The target was chorismate mutase from Alphaproteobacteria.

Target sequence: MKKFNTIEEIRNEIDKLDLKIVELISQRKDLVSEVVKLKRKDQIIDQERIDQILKKLNLEAKKRGIPEVMIEKLWDIMIKSFIKYEEEIYDEVHKK

Starting antibody Fv, numbered sequentially along its heavy (H:) and light (L:) chains: VH: QVQLVQSGAEVKKPGASVKVSCKAFGYIYAFSKIHWVRQAPGQGLEWVGWIVLYSGTTNYAQKFQGRVTMTRDTSISTAYMELSRLRSDDTAVYYCARSRSSTYGLDIWGQGTMVTVSS VL: DIQMTQSPSSVSASVGDRVTIACRASESISDDLNWYQQRPGKAPQLLIYAASTLQSGVPSRFSGSGSGTDFTLTINSLQPEDFATYYCQQSYSSRSTFGGGTKLEIK

Predicted complex (target, then binder):
């Protein structure tokens, strides 16, 4: 691990990492946009799938030493945000 | 931090319905489940079902299919359980409890609501 | 639905003893097994989830083990506050079920 001498040096590395996280969210958005084309409106919220996602990520968080509550909160909001996005684009995507 | 507070005790006659409320205080995850669990006097715990607050998705124990309806009001963070066609063996304490964002354990429990069904 | 069988139904023990409680599922539930303690007149409290993970604030004298169909709750060096009823619960299925309970009494 790189040795850091100041808070600013660490914050600069966090800033770089945050941009990578946003790029991954953009890729997730593109995939979600593709899958919504294949969904009926009543398939946008799929609790069984949501349960599978959260279980898998909680196990991954434990494996990586990430506090469980941290990933639980982040993905609760992530999934909710993407459901809202799917709902917003649903009519436009199916307009043909 | 997170607290579940239930409505007060109910006394009902056979054939009536009862509706118990469970209000959540504090942050509760949108996709976590509110479970209902009952316990007859001197008996063990019996799972009734769950509801997801955000979506209203429900799942009921087979024994209660057709008699139980779970609903919620997201504006006041409250879940409801309604049990119809009551009979004397429905006499129990009814608990609500939260499971976190997955199907892990029930980590927050309400105080319980006594429902007595007697003629 | 998945049947959960607890044994024994009751056990008498002394402060300081080690006690084990068994829970068996009628089919594999992986490690989706939770343990609860219920003191008289109180709501149940979560002790262990995912078969072996202690809930925050639970004393280390409690431990869980097992996977698949056979699970065990162990209480090392019993304390006076441990005399209660213990329940297992499977959360593998979307339709959860509880075991019948084990009452732990002072000898």
């Amino acid at each position: 691990m790189k040795k850091f001498n100041t808070i600013e040096e660490i914050r600069n590395e966090i800033d770089k990492l945050d941009l990578k996280i946003v790029e991954l969210i953009s890729q997730r958005k593109d995939l979600v946009s593709e899958v919504v084309k294949l969904k009926r409106k009543d398939q946008i919220i799929d609790q069984e799938r949501i349960d599978q996602i959260l279980k898998k990520l909680n196990l991954e968080a434990k494996k990586r030493g990430i506090p469980e509550v941290m990933i639980e909160k982040l993905w609760d909001i992530m999934i909710k945000s993407f459901i809202k996005y799917e709902e917003e684009i649903y009519d436009e995507v199916h307009k043909k | 931090q997170v607290q579940l507070v239930q409505s007060g005790a109910e006394v009902k006659k056979p054939g009536a319905s009862v509706k118990v409320s469970c209000k959540a205080f504090g942050y509760i995850y949108a996709f976590s489940k509110i479970h209902w669990v009952r316990q007859a006097p001197g008996q063990g715990l019996e799972w009734v079902g769950w509801i997801v607050l955000y979506s209203g998705t429900t799942n009921y124990a087979q024994k209660f299919q057709g008699r139980v309806t779970m609903t919620r009001d997201t504006s006041i963070s409250t879940a409801y359980m309604e049990l119809s066609r009551l009979r004397s063996d429905d006499t129990a304490v009814y608990y609500c409890a939260r499971s976190r964002s997955s199907t892990y354990g029930l980590d927050i429990w309400g105080q319980g609501t006594m429902v007595t069904v007697s003629s | 639905d998945i049947q959960m069988t607890q044994s024994p139904s009751s056990v008498s023990a002394s402060v300081g003893d080690r006690v084990t409680i068994a829970c068996r599922a009628s089919e594999s539930i992986s490690d989706d097994l939770n343990w609860y303690q219920q003191r008289p007149g109180k709501a149940p409290q979560l002790l262990i989830y995912a078969a072996s993970t202690l809930q925050s604030g639970v004393p280390s004298r409690f431990s869980g083990s097992g996977s698949g169909t056979d699970f065990t709750l162990t209480i090392n060096s019993l304390q006076p506050e441990d005399f209660a009823t213990y329940y297992c619960q499977q959360s593998y299925s979307s339709r959860s079920t509880f075991g019948g309970g084990t009452k732990l009494e002072i000898k």

All structures and outcomes were computed, and none was measured experimentally.

The first mutant combined H:tyrosine 29 to asparagine, H:serine 55 to leucine and H:tyrosine 104 to leucine. On the target, whose residues carry no prefix, H:Tyr29 had touched Glu72, Lys73 and Asp76, H:Ser55 had met Ile45, and H:Tyr104 had grazed Lys55 and Leu59. The substitutions rendered the binder neither more nor less potent in prediction, so the starting design remained the parent. H:Asn29 hydrogen-bonded to the Glu72 backbone and H:Leu104 lay against Lys55, Asn58 and Leu59, but a lost backbone bond from H:Phe31 to Asp76 may have offset this.

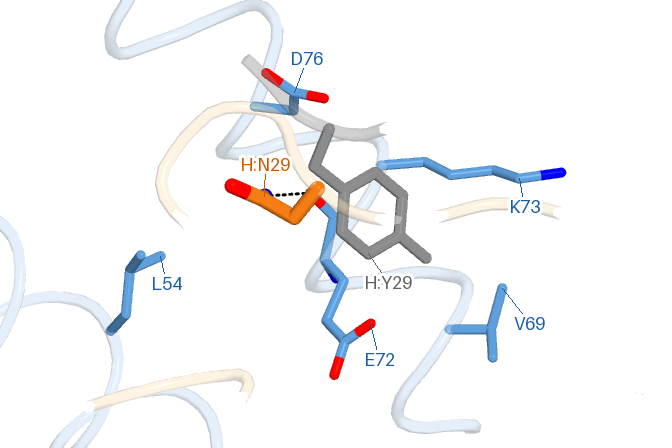
H:tyrosine 29 to asparagine near Glu72, Lys73 and Asp76, with the old side chain gray, the new one orange and target residues blue. Each close-up shows one of several predicted models, with close polar atoms joined by dashes; a bond that most other predictions lack is treated as absent in the text.

H:tyrosine 54 to phenylalanine removed the hydroxyl from a CDR-H2 ring resting on Lys80. The computed verdict was essentially unchanged binding. The new ring touched Ile45, Lys80 and Ile83, and the hydroxyl appeared dispensable.

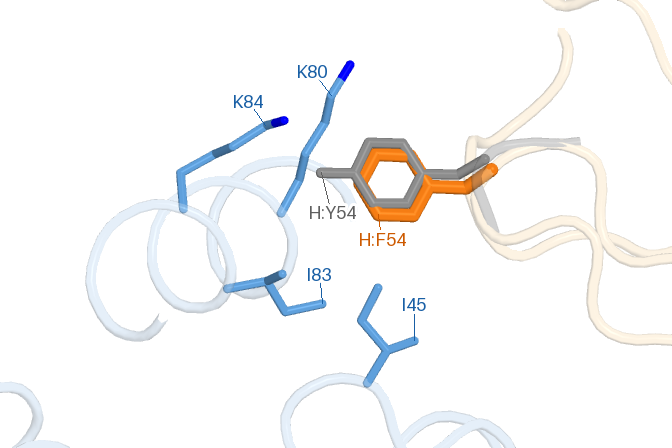
H:tyrosine 54 to phenylalanine beside Ile45, Lys80 and Ile83.

H:tyrosine 54 to arginine replaced the same ring on Lys80 with a positive side chain. For predicted binding, this was strongly unfavorable. No reliable complex emerged, perhaps because arginine suited neither the nearby lysines nor the hydrophobic isoleucines.

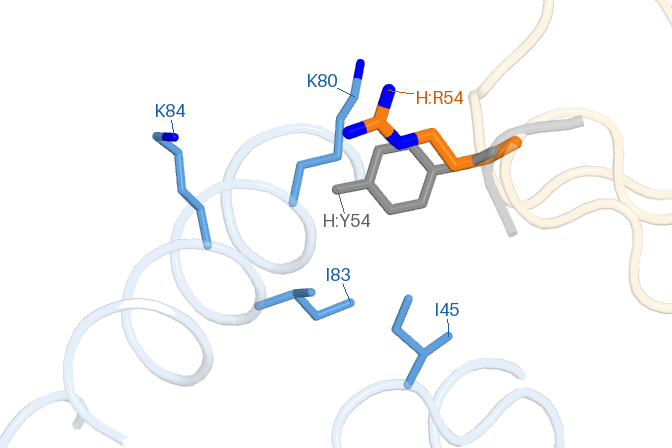
H:tyrosine 54 to arginine among Ile45, Lys80, Ile83 and Lys84.

H:serine 101 to proline altered a CDR-H3 residue touching Leu54. It left the modelled binder about as potent as the parent. Proline kept that contact and H:Ser102 reached Glu72, suggesting that the loop tolerated a stiffer backbone.

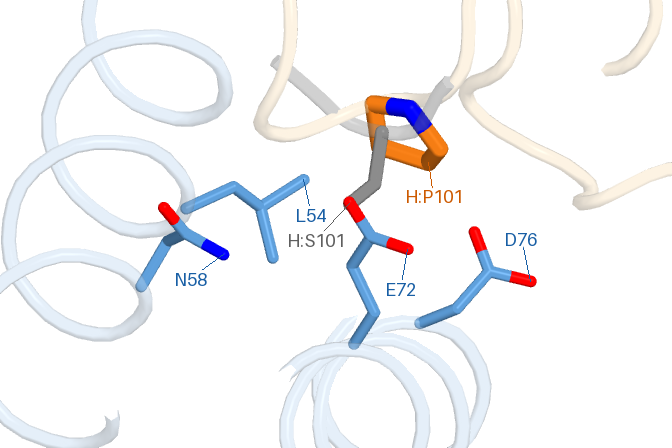
H:serine 101 to proline near Leu54 and Glu72.

H:leucine 106 to phenylalanine enlarged a CDR-H3 residue with no persistent target contact. The verdict was no appreciable change in predicted binding. Although H:Tyr104 now met Glu68, the phenylalanine stayed off the target, probably explaining the result.

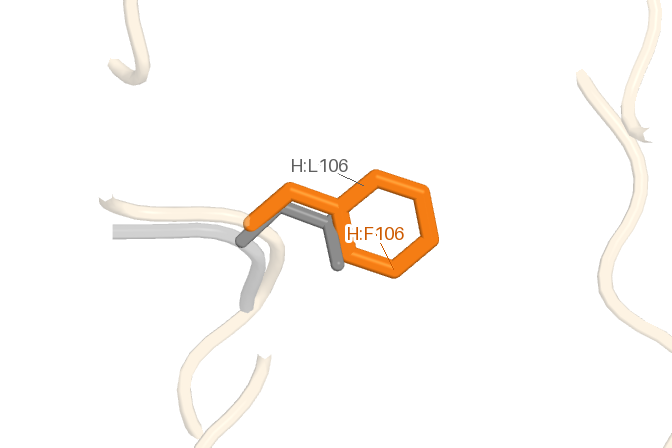
H:leucine 106 to phenylalanine, with no target residue near enough to draw.

The next mutant joined H:phenylalanine 31 to methionine, H:serine 55 to asparagine and L:threonine 53 to tyrosine. H:Phe31, in CDR-H1, had nestled among Ile50, Ile79, Lys80 and Ile83, while H:Ser55 had touched Ile45 and L:Thr53 had hydrogen-bonded to Lys62. The prediction for this set was strongly unfavorable. The binder could not be placed with confidence. Removing the ring from its hydrophobic patch was a plausible cause, though not an isolated one.

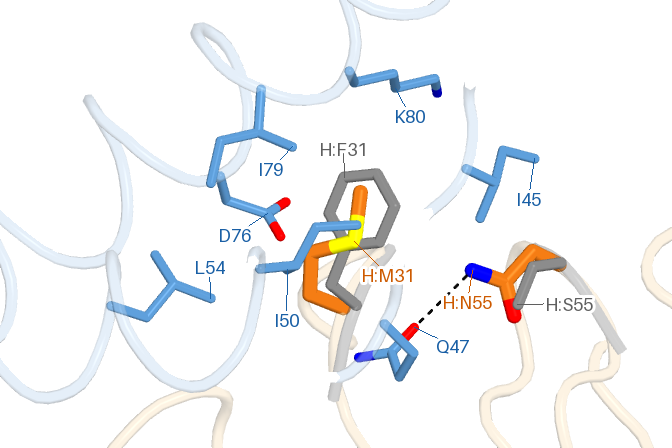
H:phenylalanine 31 to methionine and H:serine 55 to asparagine, with Ile45, Ile50, Ile79 and Lys80.

H:lysine 33 to arginine changed the CDR-H1 partner in a salt bridge with Asp51. It rendered the binder more potent in prediction, and this mutant became the parent. The bridge persisted, H:Tyr29 reached Leu54 and H:Ala30 met Lys80, while L:Asp32 lost its bridge to Lys55. Arginine's broad guanidinium group may have engaged the carboxylate with better geometry.

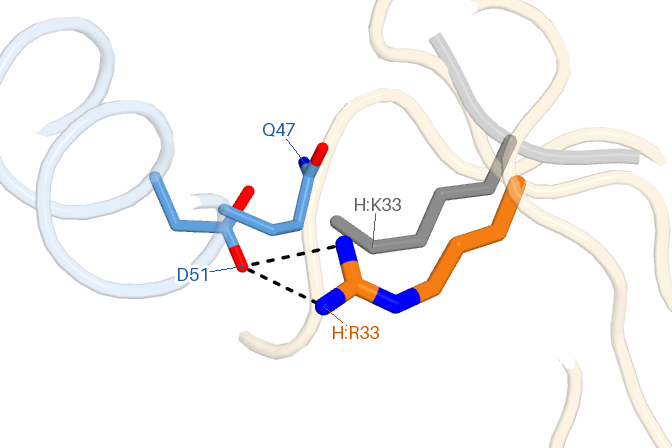
H:lysine 33 to arginine beside Gln47 and Asp51.

H:phenylalanine 31 to leucine came with H:valine 52 to isoleucine and H:serine 102 to phenylalanine. The old residues had contacted the isoleucine patch, Gln47 and Asp51, respectively. The computed verdict was greatly reduced binding. With no dependable structure, the cause remained uncertain; poorer filling at H:31 and crowding at H:102 were both possible.

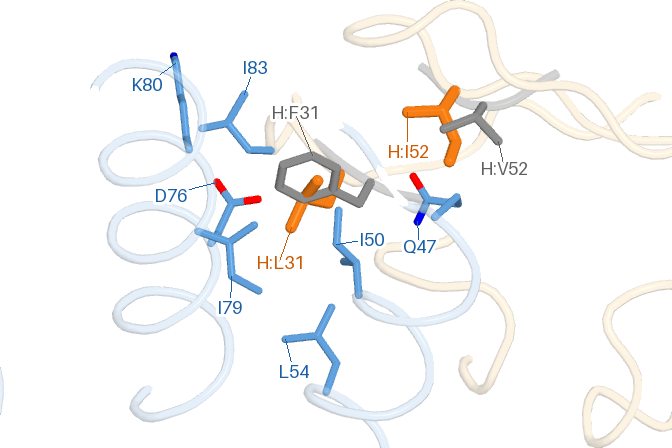
H:phenylalanine 31 to leucine and H:valine 52 to isoleucine, with Gln47, Ile50, Ile79 and Ile83.

H:arginine 100 to methionine removed a CDR-H3 charge that had paired with Glu68 and Glu72. The expected effect on binding was unfavorable. Methionine lay against Leu54 and Glu72, but nonpolar contact apparently could not replace salt bridges on this acidic surface.

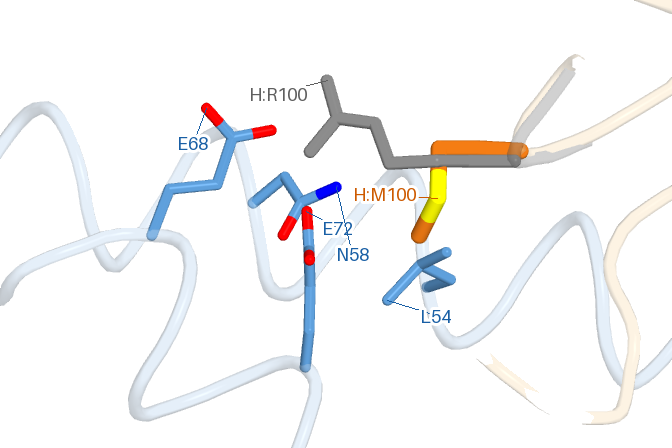
H:arginine 100 to methionine near Leu54, Glu68 and Glu72.

H:alanine 30 to lysine lengthened a residue that had touched Lys80 and bonded through its backbone to Asp76. It rendered the modelled binder far less potent. No convincing bound arrangement was found, possibly because a long, positive side chain crowded the site and repelled Lys80.

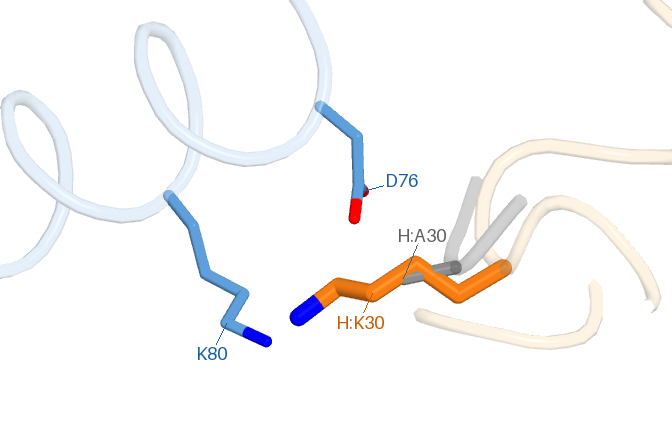
H:alanine 30 to lysine beside Asp76 and Lys80.

H:alanine 30 to serine was combined with H:serine 101 to proline and H:tyrosine 104 to lysine. In the parent, H:Ala30 had contacted Asp76 and Lys80, H:Ser101 had touched Asp51, and H:Tyr104 had hydrogen-bonded to Asn58. The verdict was improved predicted binding, and all three substitutions were carried forward. H:Ser30 added hydrogen bonds to Asp76 and Lys80, H:Pro101 rested on Asp51 and Leu54, and H:Lys104 made no lasting contact. The small hydroxyl at H:30 offered a plausible explanation, but its contribution was not separated from the others.

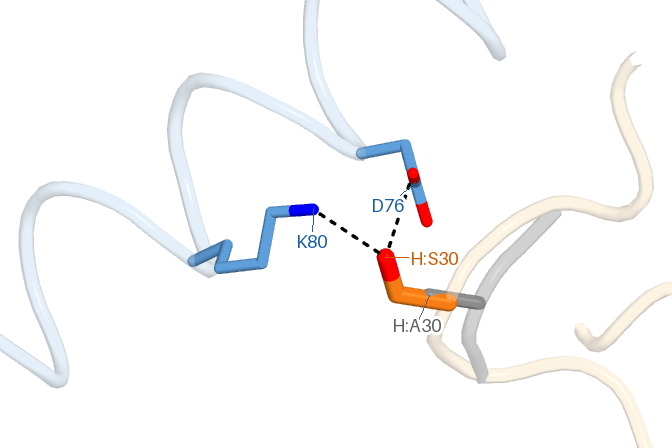
H:alanine 30 to serine beside Asp76 and Lys80.

H:tyrosine 29 to threonine removed a CDR-H1 ring lying across Glu72, Lys73 and Asp76. On computed binding, it had essentially no effect. Threonine touched only Glu72, suggesting that the ring's wider coverage had been worth little.

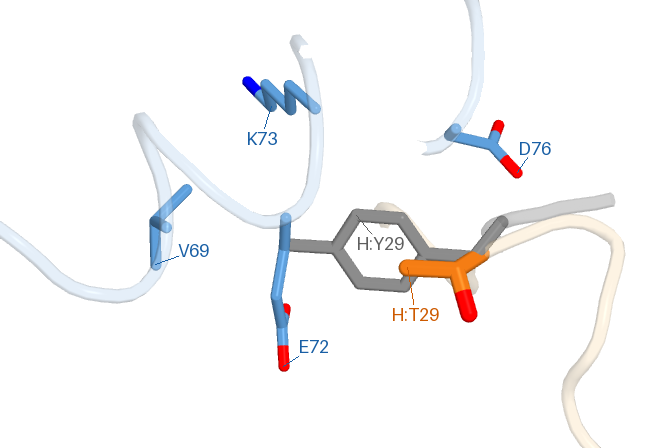
H:tyrosine 29 to threonine near Glu72, Lys73 and Asp76.

Another mutant carried H:phenylalanine 31 to leucine, H:threonine 57 to asparagine and H:serine 102 to alanine. H:Phe31 had occupied the isoleucine patch, H:Thr57 had lacked a stable contact, and H:Ser102 had touched Leu54 and Asn58 and bonded to Glu72. Together the substitutions made the binder far less potent in prediction. H:Leu31 no longer reached Ile83, H:Ala102 lacked the Glu72 bond, and H:Ser30 lost its side-chain bond to Asp76. Every mutant lacking H:Phe31 had fared much worse, implicating the ring, although each carried other substitutions.

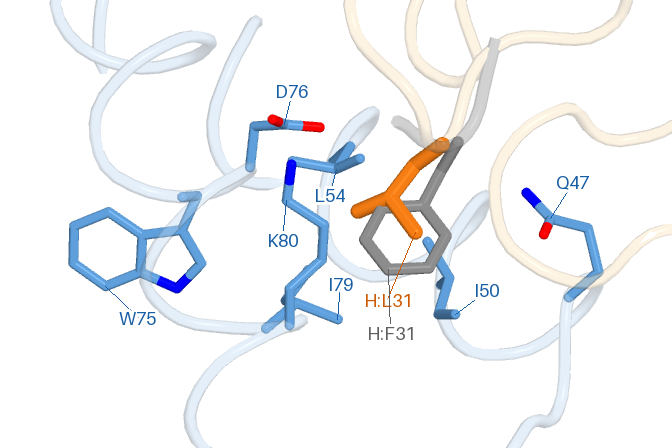
H:phenylalanine 31 to leucine among Ile50, Asp76, Ile79 and Lys80.

H:tyrosine 29 to asparagine was then tried alone, replacing the ring on Glu72, Lys73 and Asp76. The modelled verdict was improved binding, making this the new parent. Asparagine hydrogen-bonded to the Glu72 backbone and kept contact with Asp76, while H:Tyr27 came to rest on Glu72. A compact amide may have suited this charged surface, though the neutral first mutant suggested that the benefit depended on other residues.

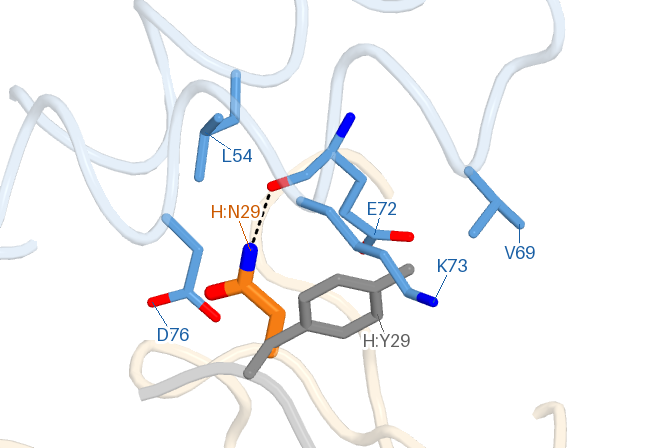
H:tyrosine 29 to asparagine beside Glu72, Lys73 and Asp76.

H:tyrosine 54 to methionine accompanied H:proline 101 to valine and H:serine 102 to tryptophan. The tyrosine had covered Ile45, Lys80 and Ile83, the proline Asp51 and Leu54, and the serine Leu54 and Asn58. For predicted binding, the combination was strongly unfavorable. Valine kept proline's contacts and tryptophan extended to Lys55, Glu68 and Glu72, but methionine missed Ile45 and H:Asn29 lost its bond to Glu72. The added bulk may have disturbed the fit, or the missing H:54 ring may have mattered.

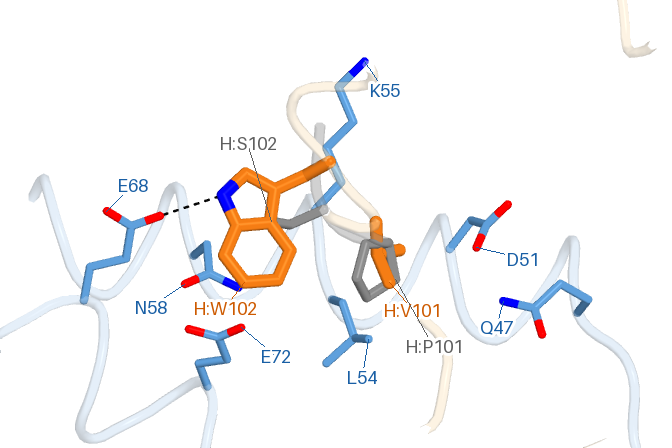
H:serine 102 to tryptophan and H:proline 101 to valine, with Asp51, Leu54, Asn58 and Glu68.

H:asparagine 29 to phenylalanine, H:serine 30 to alanine and L:serine 30 to glycine were made together. H:Asn29 had bonded to the Glu72 backbone and H:Ser30 to Asp76 and Lys80, whereas L:Ser30 had no regular target partner. The set rendered the binder much less potent by computation. Those side-chain hydrogen bonds disappeared, and new bonding between H:Ser102 and Glu72 apparently did not compensate.

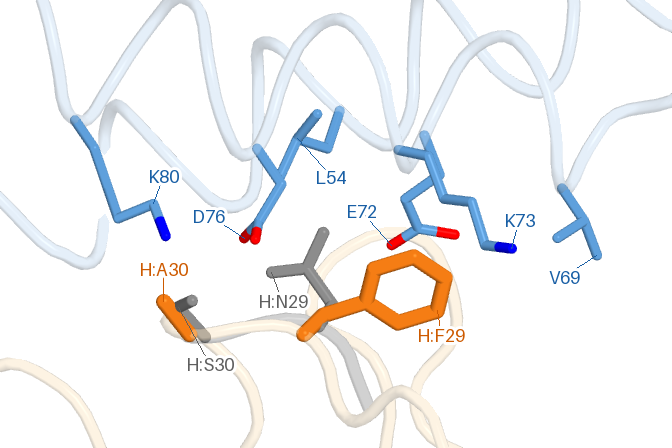
H:asparagine 29 to phenylalanine and H:serine 30 to alanine, with Glu72, Lys73, Asp76 and Lys80.

H:arginine 33 to glutamine neutralized the residue paired with Asp51. The verdict was reduced predicted binding. The shorter glutamine held no steady contact, supporting a role for the salt bridge.

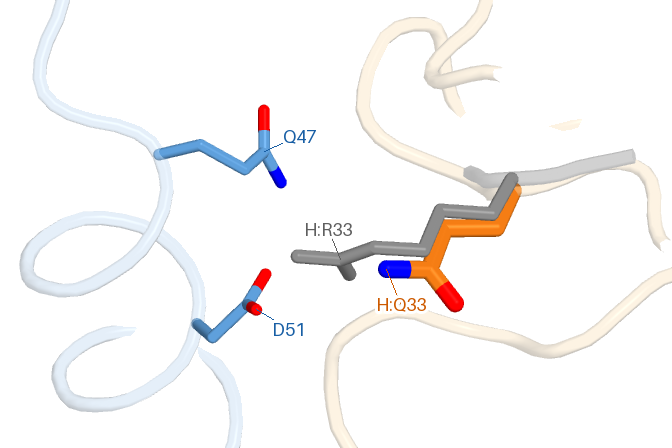
H:arginine 33 to glutamine beside Gln47 and Asp51.

H:serine 102 to aspartate placed a charge on a residue touching Leu54 and Asn58. The expected effect on binding was negligible. Aspartate reached Lys55 and hydrogen-bonded to Asn58, but H:Asn29 lost its hold on Glu72, so gains and losses may have cancelled.

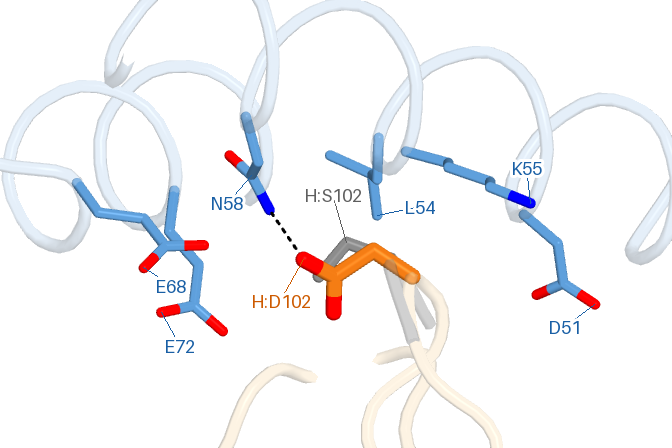
H:serine 102 to aspartate near Leu54, Lys55 and Asn58.

The best design overall was the last parent, which differed from the start by H:Asn29, H:Ser30, H:Arg33, H:Pro101 and H:Lys104. It was predicted to bind far better than the start, with a confidently modelled interface.

Final sequence: VH: QVQLVQSGAEVKKPGASVKVSCKAFGYINSFSRIHWVRQAPGQGLEWVGWIVLYSGTTNYAQKFQGRVTMTRDTSISTAYMELSRLRSDDTAVYYCARSRPSTKGLDIWGQGTMVTVSS VL: DIQMTQSPSSVSASVGDRVTIACRASESISDDLNWYQQRPGKAPQLLIYAASTLQSGVPSRFSGSGSGTDFTLTINSLQPEDFATYYCQQSYSSRSTFGGGTKLEIK

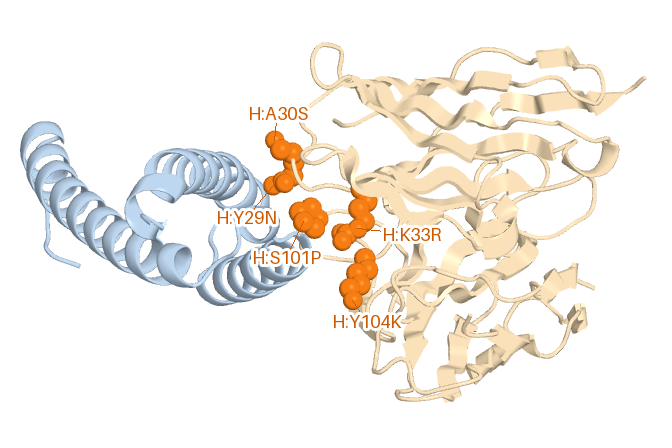
The whole final complex, with the target pale blue, the binder pale orange and side chains differing from the start as orange spheres.

The predictions favored an interface carried by the heavy-chain loops, with aromatic rings on the target's hydrophobic patch: phenylalanine at H:31 against Ile50, Ile79 and Ile83, and tyrosine or phenylalanine at H:54 against Ile45, Lys80 and Ile83. They favored arginine opposite the acids, at H:33 for Asp51 and at H:100 for Glu68 and Glu72. Small polar residues did best along Glu72, Asp76 and Lys80, namely asparagine at H:29 and, on evidence from combined substitutions, serine at H:30, beside the unvaried H:Tyr27. Proline at H:101 and serine or aspartate at H:102 were accommodated against Leu54.

The predictions disfavored neutralizing either arginine or placing a long, positive side chain near Lys80 at H:30 or H:54. Less certainly, because these substitutions were never tested alone, they also disfavored replacing H:Phe31 or putting a bulky aromatic residue at H:102.